The binder covers a patch of the sulfur carrier protein ThiS from Verrucomicrobiae made up of a short helix, the loops on either side and the edge of a strand. The surface mixes acidic, polar and hydrophobic side chains.

Target sequence: MTITLNGKNNSTYKGPILVDEFLSILNLTEVPVLVELNGAAIKKSEFSSTNINDGAIIEIIQISAGG

Starting antibody Fv: VH: QVQLQQSGTELVMPGASVKMSCKASGYTSTREISHWVKQRPGQGLEWIGSILIRPGYVSHNEKFKGKATLTVDESSSTAYMQLSSLTSEDSAVYFCSRGHVTSPFEIYWGQGTSVTVSS VL: DIVLTQSPAILSVSPGERVSFSCRASQNVGNYLHWYQQRTNESPRLIIKYASTLESGIPSRFSGSGSGTDFTLSINSVESEDIADYYCQQQSGNTLTFGGGTKLELK

Predicted starting complex, target first:
């Protein structure tokens, strides 16, 4: 499976993978983030039920808490 | 009660490879992540890499790419780490940890696997 | 790469004394800094998460403070069971980094 992460990464791995699983391997599980998958914003309540599929374009932005 | 059992002590020759295991008992989730950590005698902790139990996706510390290979057998909930081309620098205790992907601080640790590379 | 520098390397104290452990990050890590305790021949144990949040089951004599680059772990009255090595660990980007550790020992 190949995806685009923040415009630069083409990763190959077995899929599908849930958004919350993907965040966990990136060490971002409880880090405030904005997630956009294939042009659609993904709410935190949807992380455990949203699959990242082959060819996905995902954007992950850490939210800075004033610093 | 969740327990992590790591494989036993290894005494190995320089240049060899070793494969160690970390098996969860009493735990059946496939939505887990396993972390691997190195500790040389009298030294601190060093993260090697992490692996999702399903689908086996890996994130490595750059220092350990080519040295450590992380794999998983999803059906037995067992994570593996293979160390290649062993040198005395690889003599250490290797810990595994395991947690659910949504509960990052409900982490359980194995007892460690001691590896000694003979000189 | 983020480097965590812990100081001092060794703290020698008597029971009942207050002690503080320093961790300095080479870059701003917000509050994504965690503290671990490791007793001799044991696995690491999480004691403080997110710089200041006490992990469940950890005695209230432990506390953490700081944000950004400078962090402190404190024990307000050291007990003999607290004799261990202490590590800070950052969670930023897709890497996990530990500090070099501080050994707490009895005088």
């Amino acid at each position: 499976m190949t995806i685009t992460l923040n415009g630069k990464n083409n990763s190959t791995y077995k899929g599908p993978i849930l958004v919350d699983e993907f965040l966990s391997i990136l060490n971002l599980t409880e880090v405030p983030v904005l997630v956009e998958l294939n042009g659609a914003a993904i709410k935190k309540s949807e992380f455990s039920s949203t699959n990242i599929n082959d060819g996905a374009i995902i954007e992950i932005i850490q939210i800075s808490a004033g610093g | 009660q969740v327990q992590l059992q790591q494989s036993g002590t290894e005494l190995v020759m320089p240049g060899a490879s070793v494969k160690m295991s970390c098996k969860a008992s009493g735990y059946t989730s496939t939505r887990e992540i396993s972390h691997w950590v190195k500790q040389r005698p009298g030294q601190g902790l060093e993260w090697i890499g992490s692996i999702l139990i399903r689908p086996g996706y890996v994130s490595h510390n750059e220092k350990f790419k080519g040295k450590a290979t992380l794999t998983v057998d999803e059906s037995s909930s067992t994570a593996y780490m293979q160390l290649s081309s062993l040198t005395s620098e690889d003599s250490a205790v290797y810990f595994c940890s395991r947690g659910h992907v949504t509960s990052p601080f409900e982490i359980y640790w194995g007892q460690g696997t001691s590896v000694t590379v003979s000189s | 790469d983020i480097v965590l520098t812990q100081s001092p390397a060794i703290l020698s104290v008597s029971p009942g004394e207050r002690v503080s452990f320093s961790c300095r990050a080479s870059q701003n890590v917000g509050n994504y800094l965690h503290w671990y305790q490791q007793r001799t021949n044991e696995s690491p144990r999480l004691i403080i998460k997110y710089a200041s949040t006490l992990e469940s089951g950890i005695p209230s004599r432990f506390s953490g403070s700081g944000s950004g680059t400078d962090f402190t772990l404190s024990i307000n009255s050291v007990e003999s069971e607290d004799i261990a090595d202490y590590y800070c660990q950052q969670q930023s980007g897709n890497t996990l980094t530990f500090g070099g550790g501080t050994k707490l020992e009895l005088k």

HC and LC mark the binder's heavy and light chains, each numbered sequentially rather than by an antibody scheme. All structures and effects on binding here come from computation, not experiment. Each design is made from the best design so far and compared with it.

Problem: If we introduce HC P55G, should we expect the binder to improve?

Solution: Yes, improvement is expected. The starting design cannot be placed reliably on the target, whereas this one can, with HC G55 in CDR-H2 grazing target K14. So faint a contact suggests that the benefit comes from freeing a backbone that proline constrains. The replacement is carried forward.

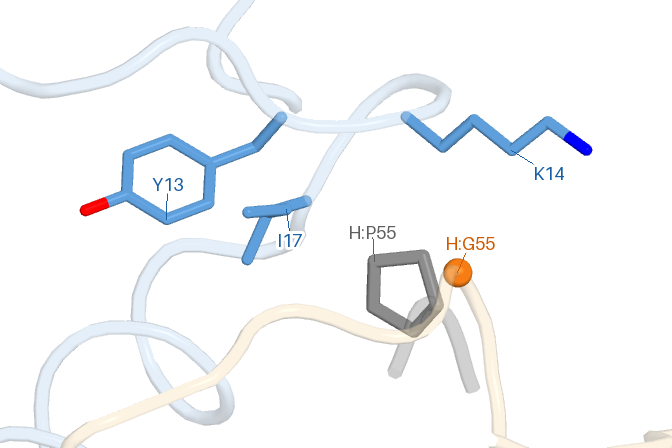
HC P55G near target Y13, K14 and I17, with the old side chain gray, the new one orange and target residues blue. Throughout, dashed lines are the polar contacts of just the one model drawn; some don't hold up in repeat predictions, and the text doesn't count them.

Problem: Is the HC R31Y + HC G55D variant predicted to enhance binding?

Solution: No, predicted binding falls sharply, and the binder's position becomes uncertain. HC R31 in CDR-H1 forms salt bridges with target D20 and E21, which neutral tyrosine cannot do. Aspartate also adds negative charge beside an acidic helix. This design cannot separate the two effects, and neither replacement is kept.

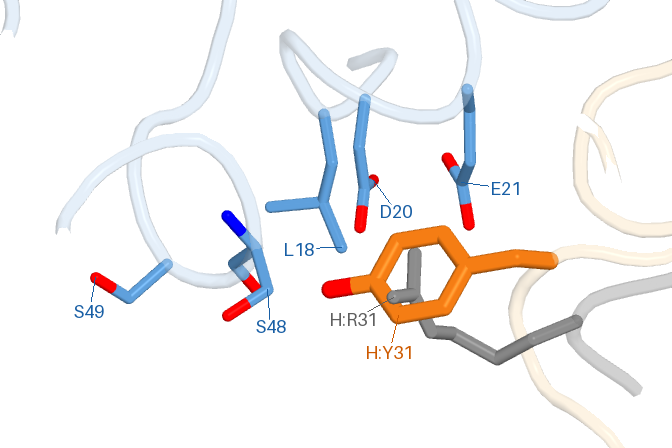
HC R31Y laid onto the earlier design's pose, near target L18, D20 and E21.

Problem: Does HC L52I make this a better or a worse binder in the model?

Solution: A worse binder. HC L52 in CDR-H2 rests against target I17, E21 and I25, but with isoleucine no dependable arrangement emerges. The two side chains are equally large and similarly hydrophobic, so branching closer to the backbone probably spoils the fit. Leucine stays.

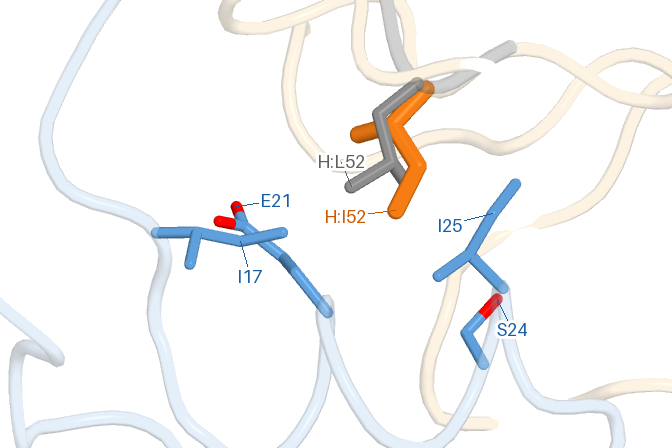
HC L52I beside target I17, E21, S24 and I25.

Problem: Would HC V58F likely compromise the binder's hold on the target?

Solution: Yes, the predicted hold weakens. Valine and phenylalanine both merely brush target I25, so the ring adds little from this CDR-H2 position. Elsewhere, HC T102 gains contact with target D20 and HC P104 with target E30. These contacts do not explain the decline, and valine is retained.

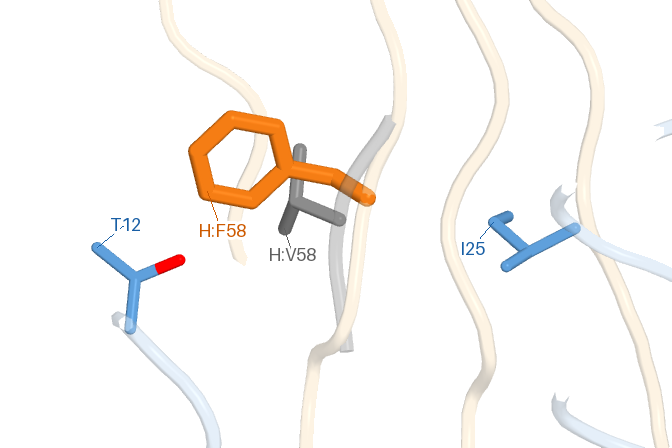
HC V58F near target T12 and I25.

Problem: If HC Y57I goes into the binder, is the modelled complex more or less stable?

Solution: Less stable. HC Y57 in CDR-H2 lies against target Y13, I17, F22 and I25, and isoleucine keeps all but F22. HC R54 also loses target L18, and LC Q91 loses target N27. The branched side chain may seat the loop less well, and it is dropped.

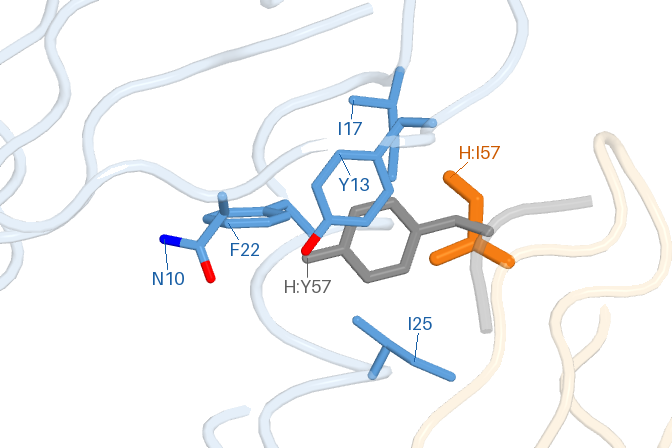
HC Y57I among target Y13, I17, F22 and I25.

Problem: If we introduce LC Y50N, should we expect the binder to improve?

Solution: No, expect no meaningful change. LC Y50 in CDR-L2 hydrogen-bonds to target E30, and asparagine does the same. A donor for the carboxylate seems to matter more here than an aromatic ring. With no clear gain, tyrosine remains.

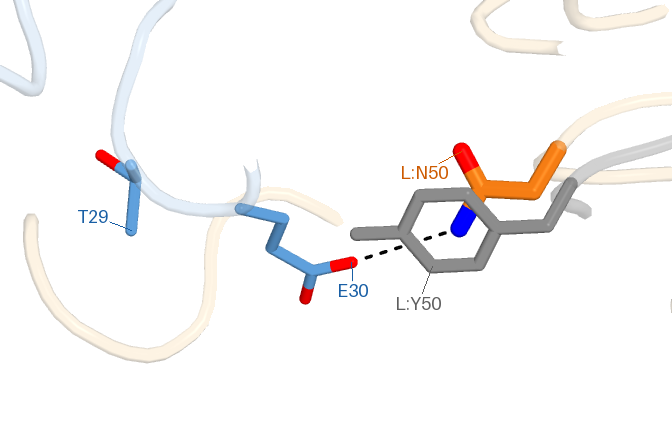
LC Y50N beside target T29 and E30.

Problem: Does the HC I33L + HC V58K variant enhance predicted binding?

Solution: No, it greatly reduces it. HC I33 in CDR-H1 sits against target I25, which HC V58 only skims, and the variant has no trustworthy placement. Leucine may fit poorly, or lysine may put a charge too near a hydrophobic spot. Neither can be singled out, and both are discarded.

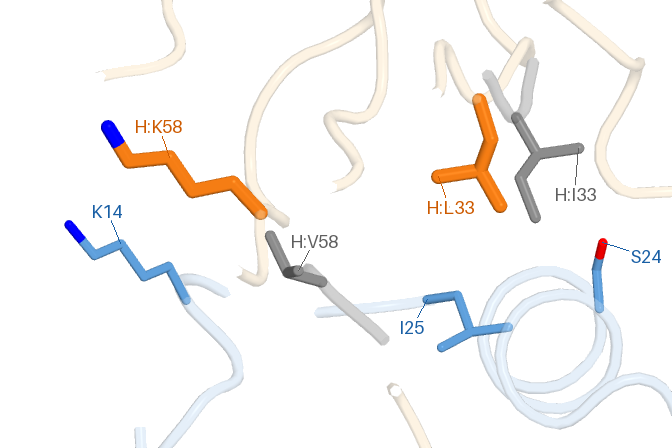
HC I33L + HC V58K near target K14, S24 and I25.

Problem: Is HC R31H predicted to give a better or a worse binder?

Solution: A worse binder, whose position on the target is unclear. Histidine is shorter than arginine and mostly uncharged at neutral pH, so it is probably a poor substitute in the salt bridges to target D20 and E21. Arginine stays.

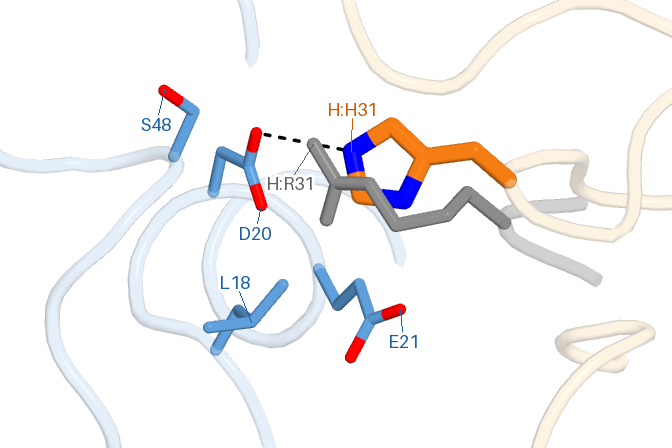
HC R31H near target L18, D20 and E21.

Problem: Would HC R31Y alone likely compromise the binder's hold?

Solution: Yes, the predicted hold suffers severely, and the model again fails to settle on a placement. This replacement is therefore damaging even without HC G55D. Together with the histidine result, it suggests that target D20 and E21 need a long, positively charged partner. It is not kept.

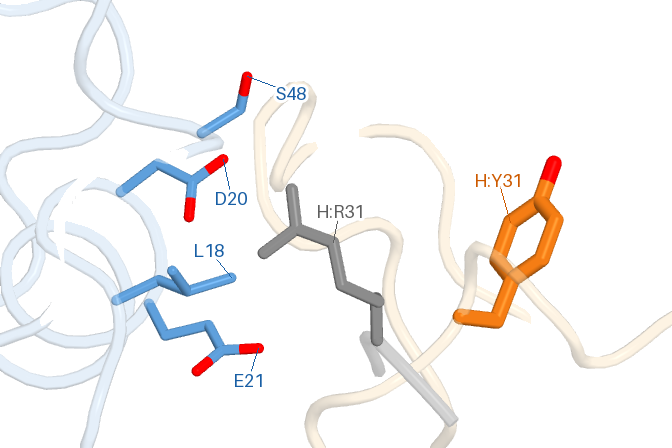
HC R31Y laid onto the earlier design's pose, with target L18, D20, E21 and S48.

Problem: With HC Y57A in the binder, should the complex be more or less stable?

Solution: Much more stable, the model predicts. Alanine keeps contact with target Y13 and I17 but gives up F22 and I25, and LC Q91 loses target N27. In exchange, HC I33 reaches target S24, HC R54 reaches target P16, and HC T102 reaches target D20.

A very small side chain may let the surrounding loops settle against the target, with isoleucine still too bulky to allow this. HC Y57A joins HC P55G in the best design so far.

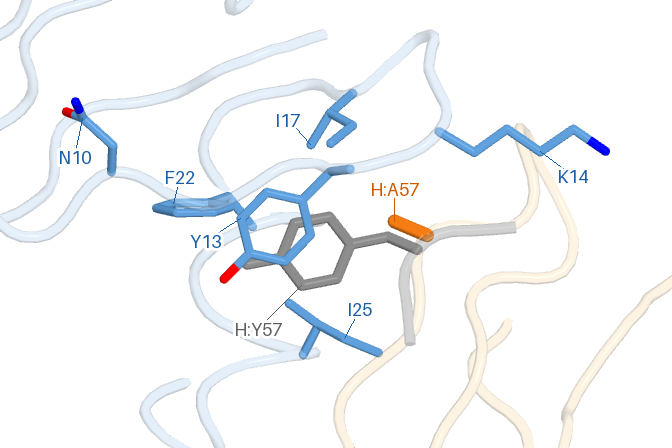
HC Y57A among target Y13, I17, F22 and I25.

Problem: If we introduce HC R54N + LC L96R, should we expect improvement?

Solution: No, expect a decline. HC R54 in CDR-H2 lies along target P16 and L18 and forms a salt bridge with target E21, whereas asparagine scarcely reaches E21. In CDR-L3, LC R96 keeps leucine's contact with target N27 and adds a hydrogen bond.

Elsewhere, HC V101 gains a backbone hydrogen bond to target S24, and LC Y32 meets target P32 and bonds to the target E30 backbone. However, LC Y50 loses its bond to E30, HC R31 its packing against target E21, and HC T102 its contact with target D20. The lost salt bridge is a plausible cause, though not isolated here. Both replacements are dropped.

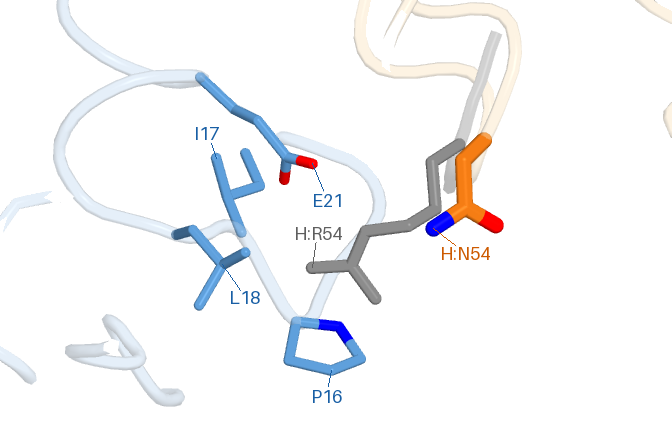
HC R54N beside target P16, L18 and E21.

Problem: Is the HC V101P variant expected to enhance binding?

Solution: No, predicted binding drops steeply, with no reliable placement. HC V101 in CDR-H3 nestles against target E21 and S24, and its backbone hydrogen-bonds to target T29. Proline lacks the amide hydrogen and restricts the backbone, either of which could disrupt this arrangement. Valine stays.

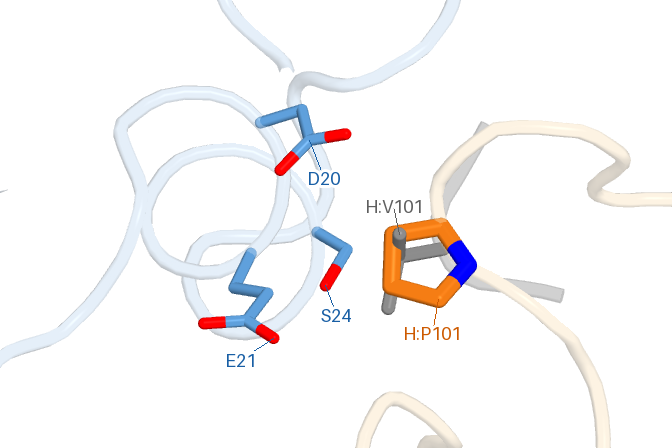
HC V101P near target D20, E21 and S24.

Problem: Do the predictions make HC G55V + HC T102S a better or a worse binder?

Solution: A worse binder. HC G55 skims target K14, G15 and P16, while valine presses on target I17. In CDR-H3, serine turns threonine's packing against target D20 into glancing contact with D20, T29 and E30.

HC L52 gains target I17 and LC Y32 gains target P32. HC R54 trades its packing on target P16 and L18 for a hydrogen bond to the P16 backbone, and HC R31 stops lying against target E21. Either replacement could be responsible, and neither is kept.

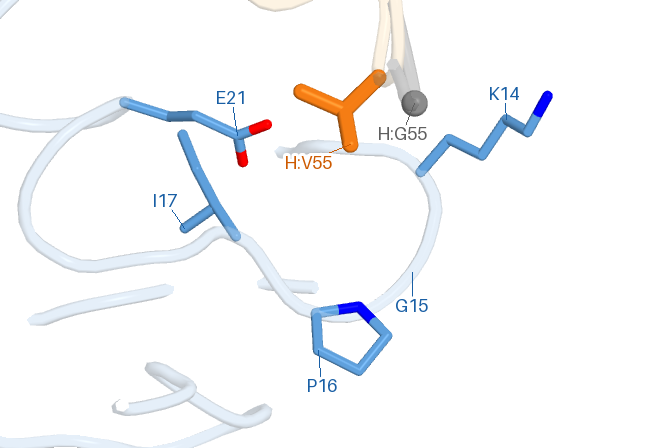
HC G55V near target K14, G15, P16 and I17.

Problem: Would HC R54E likely compromise the binder's hold?

Solution: Yes, the predicted hold is far weaker, and the binder's position is unresolved. Glutamate puts a negative charge where arginine pairs with target E21, so attraction probably becomes repulsion. It is also shorter than the side chain that spans target P16 and L18. Arginine remains.

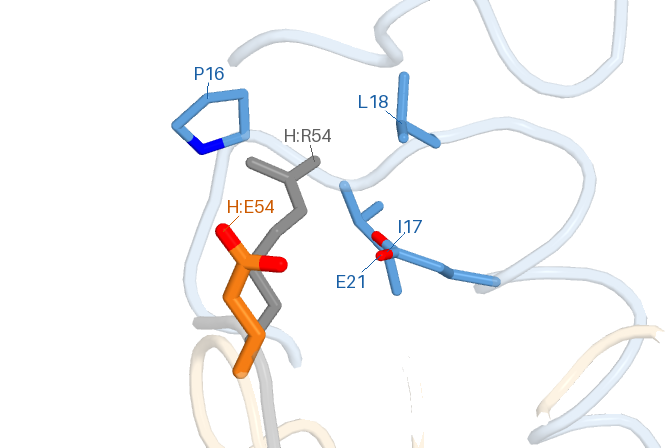
HC R54E beside target P16, L18 and E21.

Problem: If HC G55Q goes in, is the modelled complex more or less stable?

Solution: Much less stable. Glycine lightly touches target K14, G15 and P16, whereas glutamine leans on target I17. HC A57 loses I17, and HC R54 loses target P16 and L18. The added side chain appears to displace its neighbors, so glycine stays.

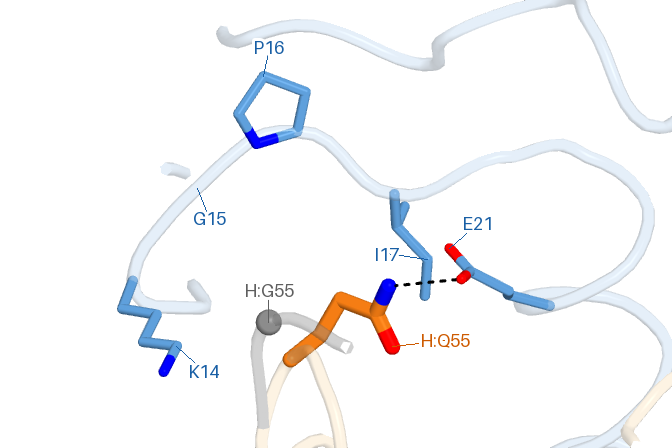
HC G55Q near target K14, G15, P16 and I17.

Problem: If we introduce HC R31G + HC L52N, should we expect improvement?

Solution: No, expect a large decline, with no credible placement. Glycine removes the side chain that pairs with target D20 and E21. Asparagine puts a polar amide where leucine fits against target E21 and I25. Both positions are sensitive in earlier designs, but their shares here are unknown. The pair is rejected.

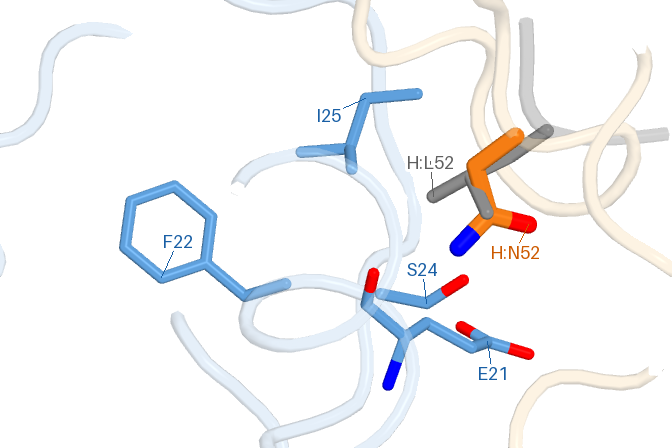
HC L52N laid onto the earlier design's pose, near target E21, S24 and I25.

Problem: Does the HC G55D variant enhance predicted binding?

Solution: No, it strongly reduces it. Like glutamine, aspartate trades glycine's light contacts for target I17, while HC A57 loses I17 and HC R54 loses target P16 and L18. The same pattern from a neutral and an acidic residue points to bulk or backbone shape more than charge. Glycine is retained.

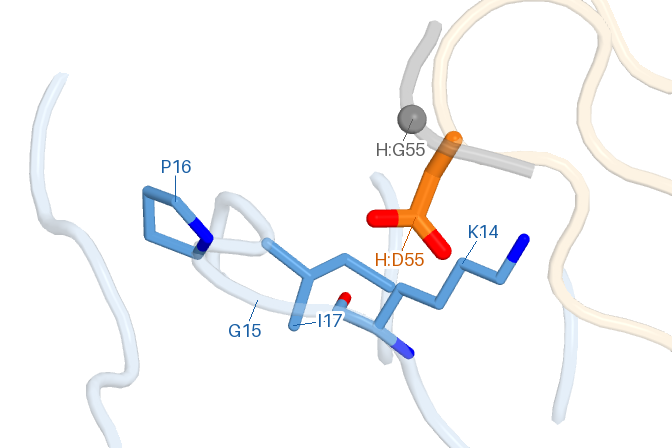
HC G55D near target K14, G15, P16 and I17.

Problem: Is HC V58T + HC P104G predicted to make a better or a worse binder?

Solution: A better binder. Threonine, like valine, only brushes target Y13 and I25. HC P104 in CDR-H3 rests on target T29 and E30, which glycine hardly touches. The contacts do not explain the gain. A more polar edge or a more flexible loop might help, but neither replacement is tested alone. Both are carried forward.

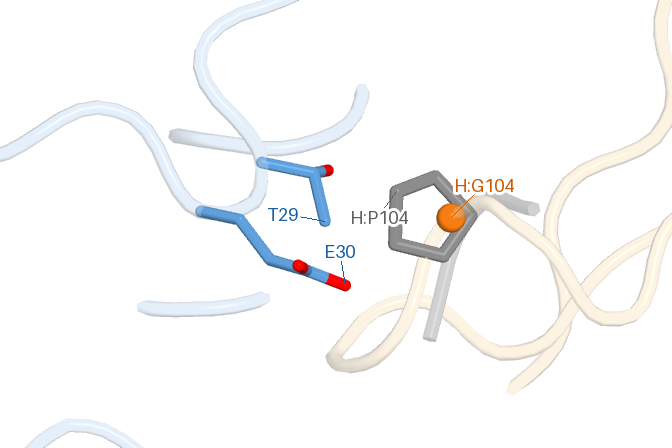
HC P104G beside target T29 and E30.

The best design overall carries HC P55G + HC Y57A + HC V58T + HC P104G. It is predicted to bind far better than the start, with moderate confidence in the modelled interface.

Final sequence: VH: QVQLQQSGTELVMPGASVKMSCKASGYTSTREISHWVKQRPGQGLEWIGSILIRGGATSHNEKFKGKATLTVDESSSTAYMQLSSLTSEDSAVYFCSRGHVTSGFEIYWGQGTSVTVSS VL: DIVLTQSPAILSVSPGERVSFSCRASQNVGNYLHWYQQRTNESPRLIIKYASTLESGIPSRFSGSGSGTDFTLSINSVESEDIADYYCQQQSGNTLTFGGGTKLELK

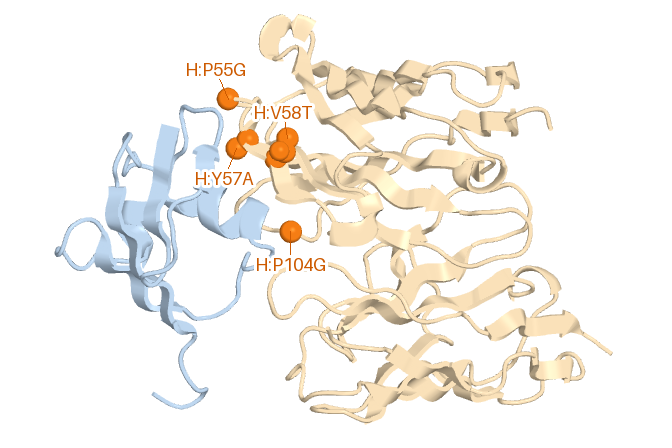
The whole final complex, with the target pale blue, the binder pale orange and side chains that differ from the start as orange spheres.

For this target, the predictions favor long, positive side chains facing the acidic helix: HC R31 for target D20 and E21, and HC R54 for E21. They favor well-fitted hydrophobic residues alongside, with HC I33 and HC L52 against target I25, and HC V101 against target E21 and S24, its backbone bonding to target T29. Near target Y13 to I17, they favor leaving room, with glycine at HC 55 and alanine at HC 57. Threonine at HC 58 and glycine at HC 104 are supported only as a pair.

Polar contacts complete the modelled interface. Target E30 accepts a hydrogen bond from tyrosine or asparagine at LC 50. HC S59 and LC Q91 bond to the backbone of target I25 and T29, respectively, and the LC N94 backbone bonds to target N27, though these binder positions remain untested.

The predictions argue against neutralizing or reversing the arginines, putting isoleucine at HC 52, adding bulk at HC 55, 57 or 58, and placing proline at HC 55 or 101.